Tuning a nanobody against a putative pterin-4-alpha-carbinolamine dehydratase

The target, a putative pterin-4-alpha-carbinolamine dehydratase from Pseudomonadota: MDLILKTCEPCKGDISPLTRAEAQNYINKTPMWTLSEGSNRIRREFKFVDYISALKFVNHVGNLSEAEGHHPEITFGWGYVNIEIFTHKINGLHENDFILASKINKVYS

The starting binder, a nanobody of 113 residues: DVQLQASGGGSVQAGGSLRLSCVASQNISIFDVVGWYRQVPGSQRERVALIFLDVKTYAGSVEGRFTISRDNAKNSIYLQMNNLKPEDSAVYYCRAINNGSYWGQGTQVTVSS

Predicted complex (target, then binder):
């Protein structure tokens, strides 16, 4: 089942984060996202022509994240948006992080 | 301020159908996300179905039985509920999101076995 067709589900705090091998398998399904050195975060930079287009993208991602109940860290400026995703309850990666990443890619395309 | 008015709830026997409607006070095309949630007393509100861009997603418990749609011309969001089960009994809330989260007041669905 494609990640984009899934919804982010509440994460139980007593589960273990995805292993490096599991996270690597998921990252292959989310083009242009990179796995952090500790395999506990995913990140992508998005490029834009100006500040207004970046801001519009930030707002769309914000609306999506609120609907999913899963929230990324976003930093943006003139011509760029940097997004980092992880699951705070487990201080690491969960399927939800990749579900959200796949949907953010759809916003950009 | 955006107001959402949910309707269409009622009592039906298991296997029956209902169609929920949610009318927005503003142009619904401005909302990045629209959806339906449900809540039984004592539980958290759970997501039932969402529309994000052209993508419709469903909770596993309702997939294949429920269909979400939107009609921008009528400023309306719908939830067609088929083959209803007693565990579908809940208050159903519509939700719309665009730099703010707006909720309908809910419509009760009761499915008797």
């Amino acid at each position: 089942m494609d990640l984009i067709l899934k919804t982010c589900e509440p994460c139980k705090g007593d589960i273990s984060p995805l292993t490096r091998a599991e996270a690597q398998n998921y990252i292959n399904k989310t083009p242009m996202w990179t796995l952090s050195e500790g395999s506990n975060r995913i990140r992508r930079e998005f490029k834009f022509v100006d500040y207004i287009s970046a801001l519009k993208f930030v707002n769309h991602v914000g609306n999506l994240s609120e609907a999913e109940g899963h929230h990324p860290e976003i930093t943006f400026g003139w011509g760029y948006v940097n997004i980092e995703i992880f699951t705070h309850k487990i201080n690491g990666l969960h399927e939800n992080d990749f579900i959200l990443a796949s949907k953010i890619n759809k916003v950009y395309s | 301020d955006v107001q959402l008015q949910a309707s269409g709830g009622g009592s039906v026997q298991a296997g029956g159908s209902l169609r929920l409607s949610c009318v927005a006070s503003q142009n619904i095309s401005i909302f990045d996300v629209v959806g339906w949630y449900r809540q039984v007393p004592g539980s958290q509100r759970e997501r039932v179905a969402l529309i994000f861009l052209d993508v419709k997603t469903y909770a596993g418990s309702v997939e294949g039985r429920f269909t979400i749609s939107r009609d921008n011309a009528k400023n309306s969001i719908y939830l067609q509920m088929n083959n209803l089960k007693p565990e579908d009994s809940a208050v159903y809330y519509c939700r719309a999101i665009n730099n703010g989260s707006y909720w309908g007041q809910g419509t009760q669905v009761t499915v008797s076995s």

The site on the target combines the N-terminal stretch from M1 to E9, a helical face from N59 to E68, and a helix carrying K103, K106 and V107. The binder's CDR2 loop meets the N-terminal stretch and the lysine-bearing helix, while CDR1, CDR3 and framework residues Y37 and R47 address the region around target N63 and A67. Numbering is sequential along each chain, not by an antibody scheme.

All structures and binding changes here are computed from predicted interfaces, not measured. Each variant makes swaps in the binder and is compared with the baseline, the best design so far.

The first variant, N99→G in CDR3, ranks level with the starting design. Glycine gives up the asparagine's contact with target N59 but keeps the backbone hydrogen bond to target N63. That bond needs no side chain, which may be why the swap is tolerated. The baseline stays.

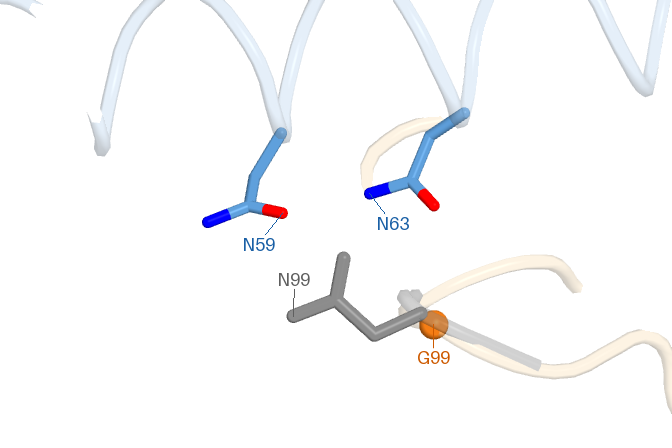
N99→G near target N59 and N63, with the old side chain in gray, the new one in orange and target residues in blue. Only one of the repeated predictions is pictured each time, with dashes for its possible hydrogen bonds; the discussion ignores those that don't recur across predictions.

With D54→W and T57→W in CDR2, predicted binding is far weaker. Binder D54 forms a salt bridge with target K106, whereas tryptophan only lies against that lysine, and binder L53 loses it altogether. W57 keeps threonine's contact with target T7 but not L5. Two bulky rings may fit poorly here, though their effects cannot be separated.

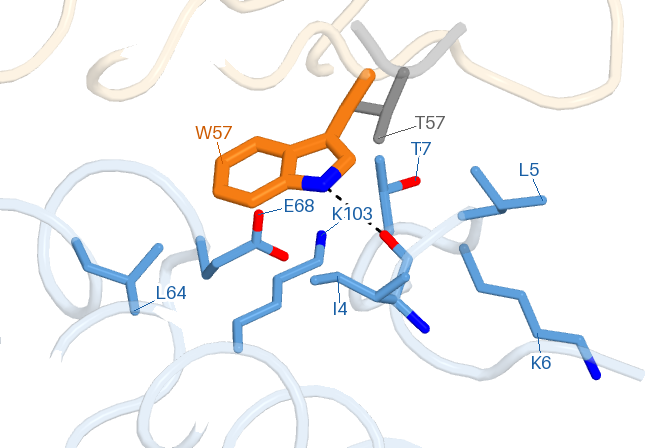
T57→W among target I4, L5, T7 and K103.

Pairing L53→Y with Y58→I gives a design that ranks better. Position 53 shifts from target K106 to V107. Binder Y58 has no consistent partner, but I58 reaches target M1 and forms a backbone-to-backbone hydrogen bond with L5. Nearby, binder L50, F52 and V55 gain target E68, I4 and K106 respectively, while F52 leaves V107 and T57 leaves T7. The loop seems to settle differently, and neither swap can take sole credit. Both enter the baseline.

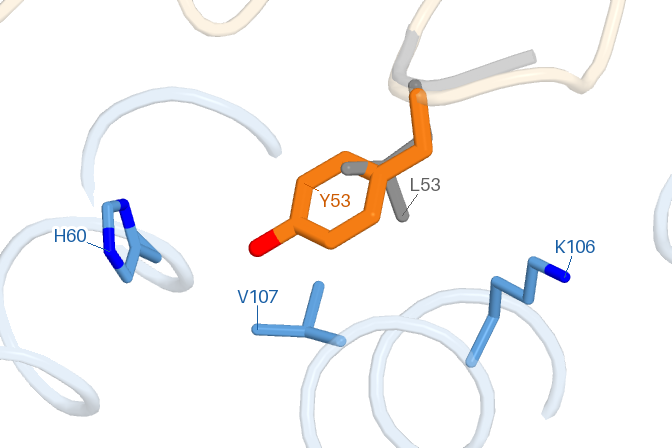
L53→Y beside target H60, K106 and V107.

Next comes T57→S, and predicted affinity is higher. Threonine simply rests against target L5. Serine keeps that contact and adds hydrogen bonds to the backbone of target I4 and to K103, while binder L50 gains target T7. Shedding a methyl group probably lets the hydroxyl reach its partners in a tight space. S57 is carried forward.

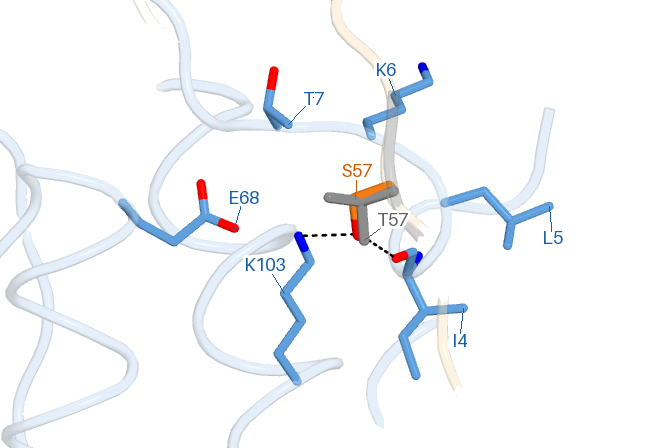
T57→S with target I4, L5, T7 and K103.

The variant combining D32→L in CDR1 with Y53→T ranks lower. Leucine still touches target H60 and N63, but it cannot make the aspartate's hydrogen bonds to them. The short threonine loses target V107 and only grazes K106. Either loss could account for the decline, and the baseline is kept.

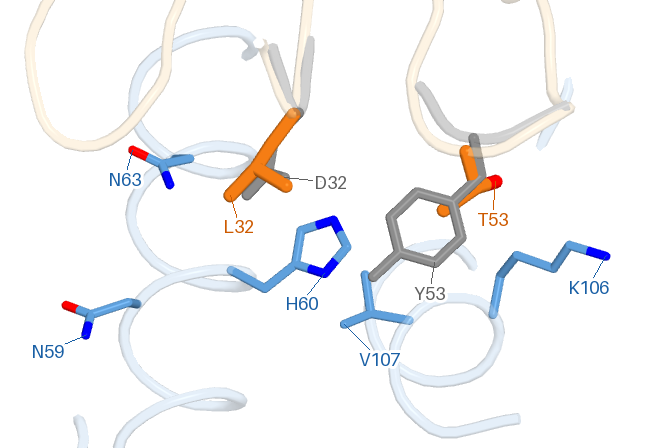
D32→L and Y53→T near target H60, N63, K106 and V107.

Y53→M together with D54→N leaves predicted binding essentially unchanged. Methionine keeps target V107 and also reaches K106, while the neutral asparagine gives up the salt bridge to K106 and finds no other partner. The bridge may contribute little, or methionine may make up for it. Neither swap is adopted.

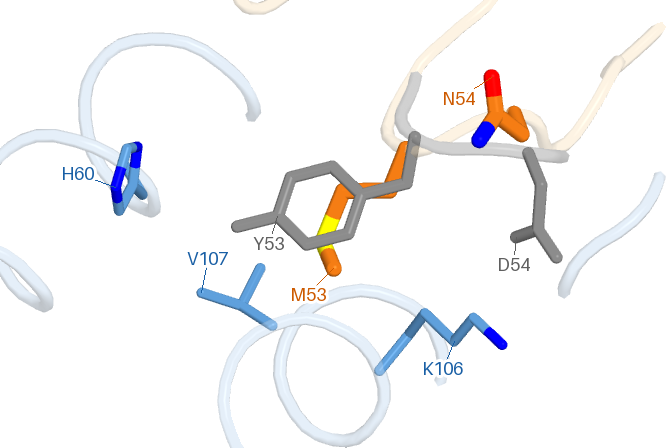
Y53→M and D54→N beside target K106 and V107.

For S57→M with I58→L, predicted affinity is much lower. Methionine touches target K103 but loses the serine's hydrogen bonds and its contact with L5. Position 58 loses its backbone bond to target L5, binder L50 leaves target T7 and E68, and binder V55 leaves K106. Such widespread loss suggests that CDR2 is displaced, perhaps by the longer side chain at 57.

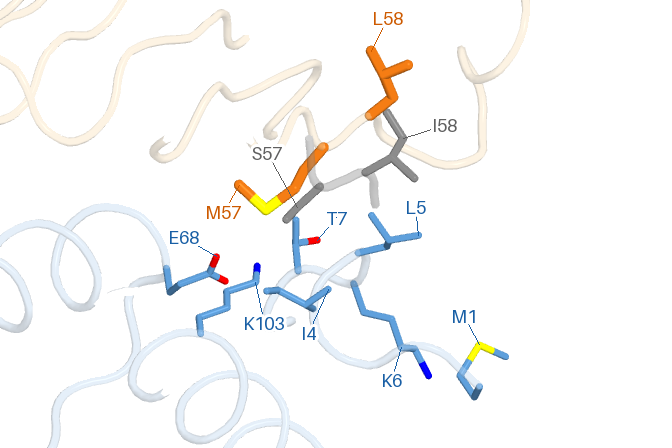
S57→M and I58→L along target I4, L5, T7 and K103.

A charge reversal in CDR3, R95→E, ranks worse. The arginine forms a salt bridge with target E66 and a hydrogen bond to its backbone. Glutamate makes no lasting contact, as expected of a shorter, negative side chain facing another acid. R95 stays.

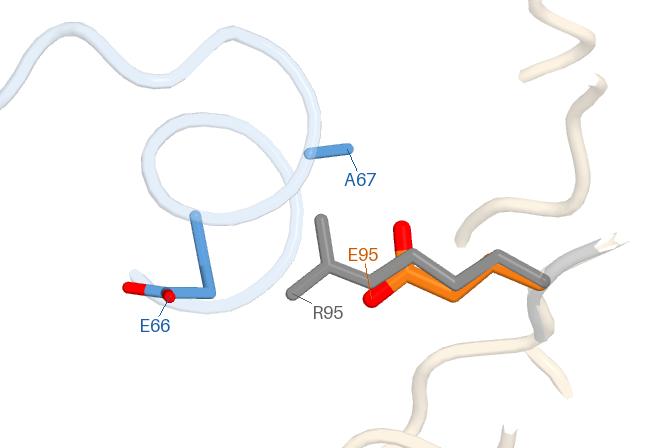
R95→E opposite target E66 and A67.

Predicted binding is weaker when V55→L is paired with N99→V. Leucine keeps target I4 but trades K106 for K103. Binder Y53 moves from target V107 to a hydrogen bond with H60, and the salt bridge from binder D54 disappears. V99 keeps only the backbone bond to target N63, losing the side-chain one. Since glycine is tolerated at 99, the CDR2 rearrangement is a plausible cause, but it is not isolated.

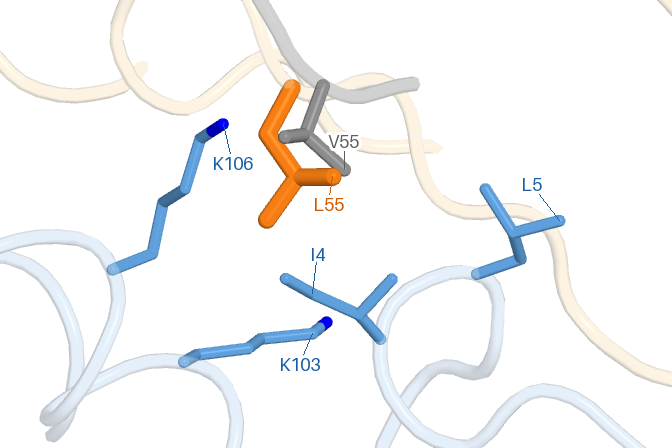
V55→L between target I4, L5, K103 and K106.

The swaps Y53→F and S57→N give a variant that ranks far lower. Phenylalanine loses the tyrosine's contact with target V107. Asparagine still hydrogen bonds to the target's I4 backbone and K103, but it touches T7 in place of L5. Binder I58 loses its backbone bond to L5, and L50 again leaves target T7 and E68. Keeping the hydrogen bonds at 57 is apparently not enough when the surrounding fit is lost.

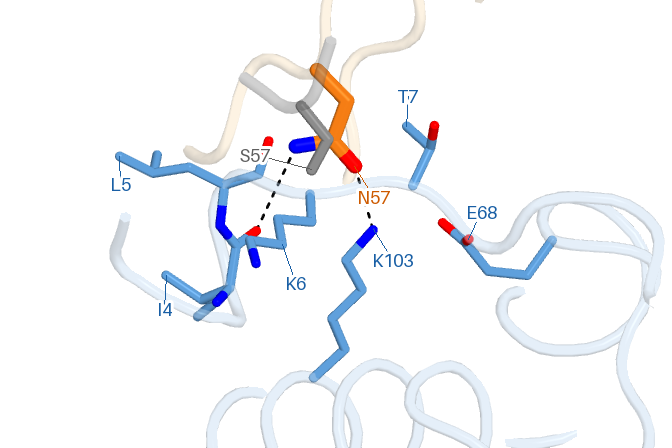
S57→N among target I4, L5, T7 and K103.

With R95→V alone, predicted affinity is lower. Valine cannot replace the arginine's bonds to target E66, and binder I97 loses that residue too, although binder N98 gains a hydrogen bond to target N63. Because both a neutral and an acidic replacement fall short, the likely cost is losing the arginine's interactions, rather than charge repulsion alone.

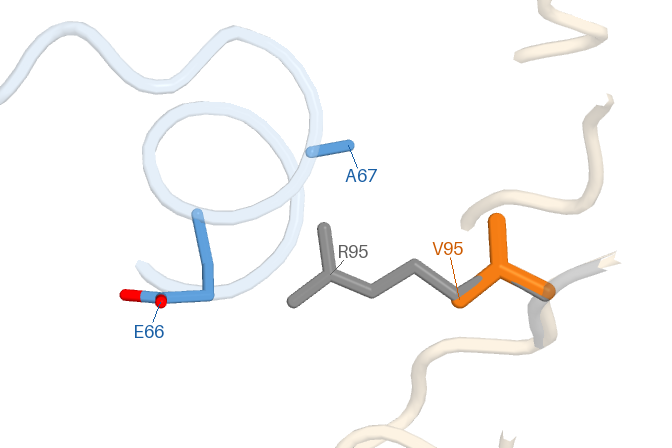
R95→V facing target E66 and A67.

I58→M makes no appreciable difference to the ranking. Methionine keeps the backbone pairing with target L5 and extends it to T7. These are main-chain bonds, so more than one side chain can plausibly support them, though the contacts do not explain why the addition brings no gain. The baseline keeps I58.

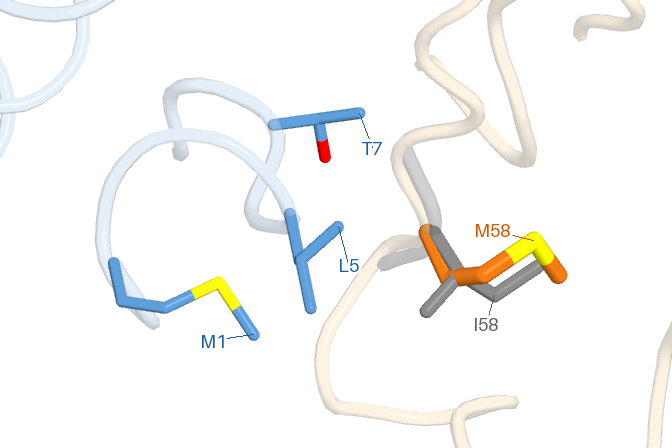
I58→M alongside target M1, L5 and T7.

Combining L50→Y with N98→K yields a design that ranks worse. Tyrosine keeps the leucine's contacts with target T7, A67 and E68, adds L64, and hydrogen bonds to E68 and K103. Position 98 stays peripheral, brushing target N63 before the swap and H60 as well after it. These richer contacts do not explain the drop. Crowding by the ring or a poorly placed lysine charge is possible.

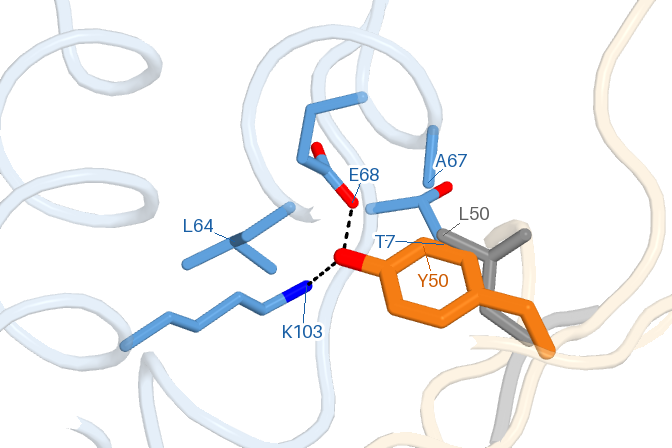
L50→Y surrounded by target T7, L64, A67, E68 and K103.

Predicted affinity holds steady with F52→L and N99→D. Leucine retains target K103 and K106, gives up I4 and L64, and gains V107, so a smaller hydrophobic residue seems able to serve here. D99 loses the asparagine's hydrogen bonds to target N63, while the backbone of binder N98 gains one. The baseline is unchanged.

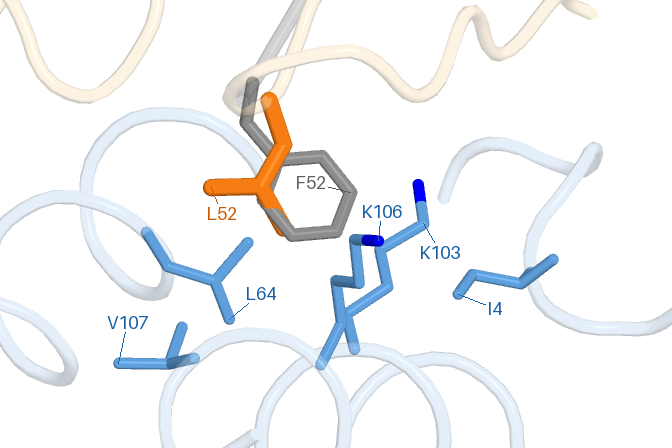
F52→L near target I4, L64, K103, K106 and V107.

Introducing V33→Y and A59→Y makes predicted binding much weaker. Binder V33 touches only target A67, whereas tyrosine also reaches L64 and hydrogen bonds to E68. Binder Y59 settles against target T7, which alanine only skims. Meanwhile binder D32 loses target N63, and binder Y37 loses its hydrogen bond to the A67 backbone. The added bulk probably pushes established partners apart, though either ring could be responsible.

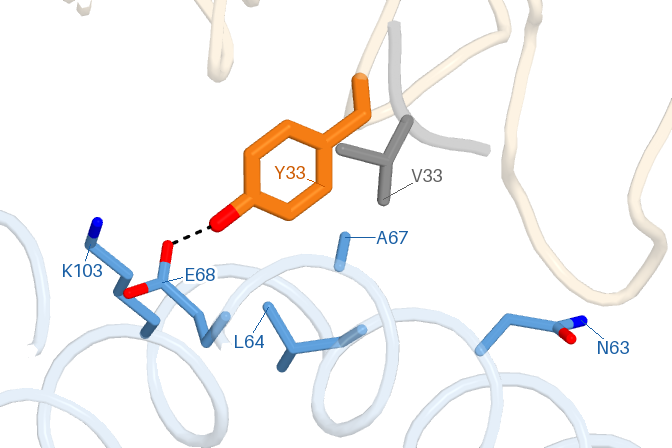
V33→Y beside target N63, L64, A67 and E68.

On its own, N99→D ranks on a par with the baseline. Aspartate again makes only a glancing contact with target N63, and the backbone of binder N98 supplies a hydrogen bond that may compensate. This also suggests that the earlier F52→L swap is roughly neutral in itself. N99 remains.

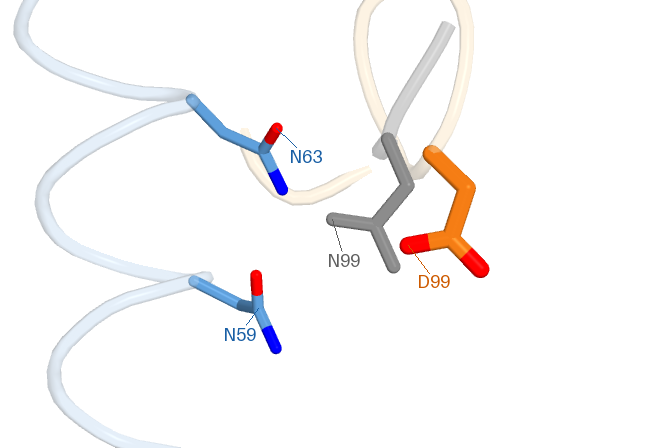
N99→D near target N59 and N63.

The best design overall carries L53→Y, T57→S and Y58→I, all in CDR2. It ranks far better than the starting design, and its interface is predicted with confidence.

Its sequence: DVQLQASGGGSVQAGGSLRLSCVASQNISIFDVVGWYRQVPGSQRERVALIFYDVKSIAGSVEGRFTISRDNAKNSIYLQMNNLKPEDSAVYYCRAINNGSYWGQGTQVTVSS

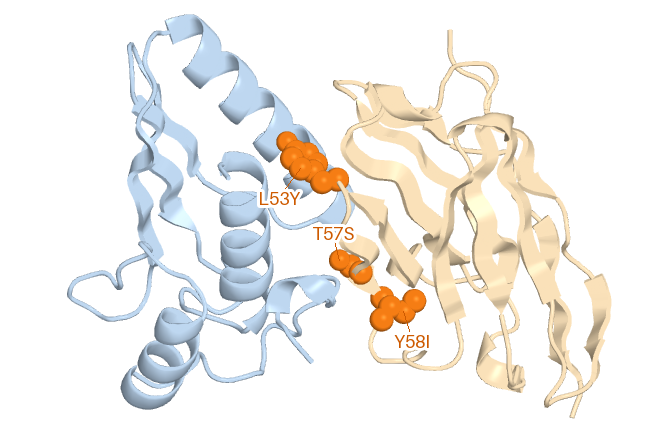
The final complex, with the target in pale blue, the binder in pale orange and the side chains that differ from the start as orange spheres.

For this target, the predictions favor a CDR2 that lies closely along the N-terminal stretch. Binder position 57 does best with a small hydrogen-bonding residue, serine, linking the target's I4 backbone and K103. Isoleucine or methionine at 58 supports backbone pairing with target L5. Around them, binder L50 and V55 supply modest hydrophobic surfaces, phenylalanine or leucine suits 52, and tyrosine at 53 covers target V107, as does methionine in the one pairing tried.

On the other helical face, the predictions favor arginine at binder 95 opposite target E66. They also support keeping binder D32 bonded to target H60 and N63, and Y37 and R47 bonded to the target backbone around A67, though the evidence for D32 comes from combined swaps and the framework pair is never varied. Binder 99 accepts glycine or aspartate, and the salt bridge from binder D54 to target K106 can be given up, at least alongside M53.

The changes to avoid are removing R95 and enlarging position 57, with similar caution about large rings at binder 33, 50, 54 and 59. The evidence against bulk comes from paired swaps, but it points toward preserving the close fit, since extra contacts alone do not ensure stronger predicted binding.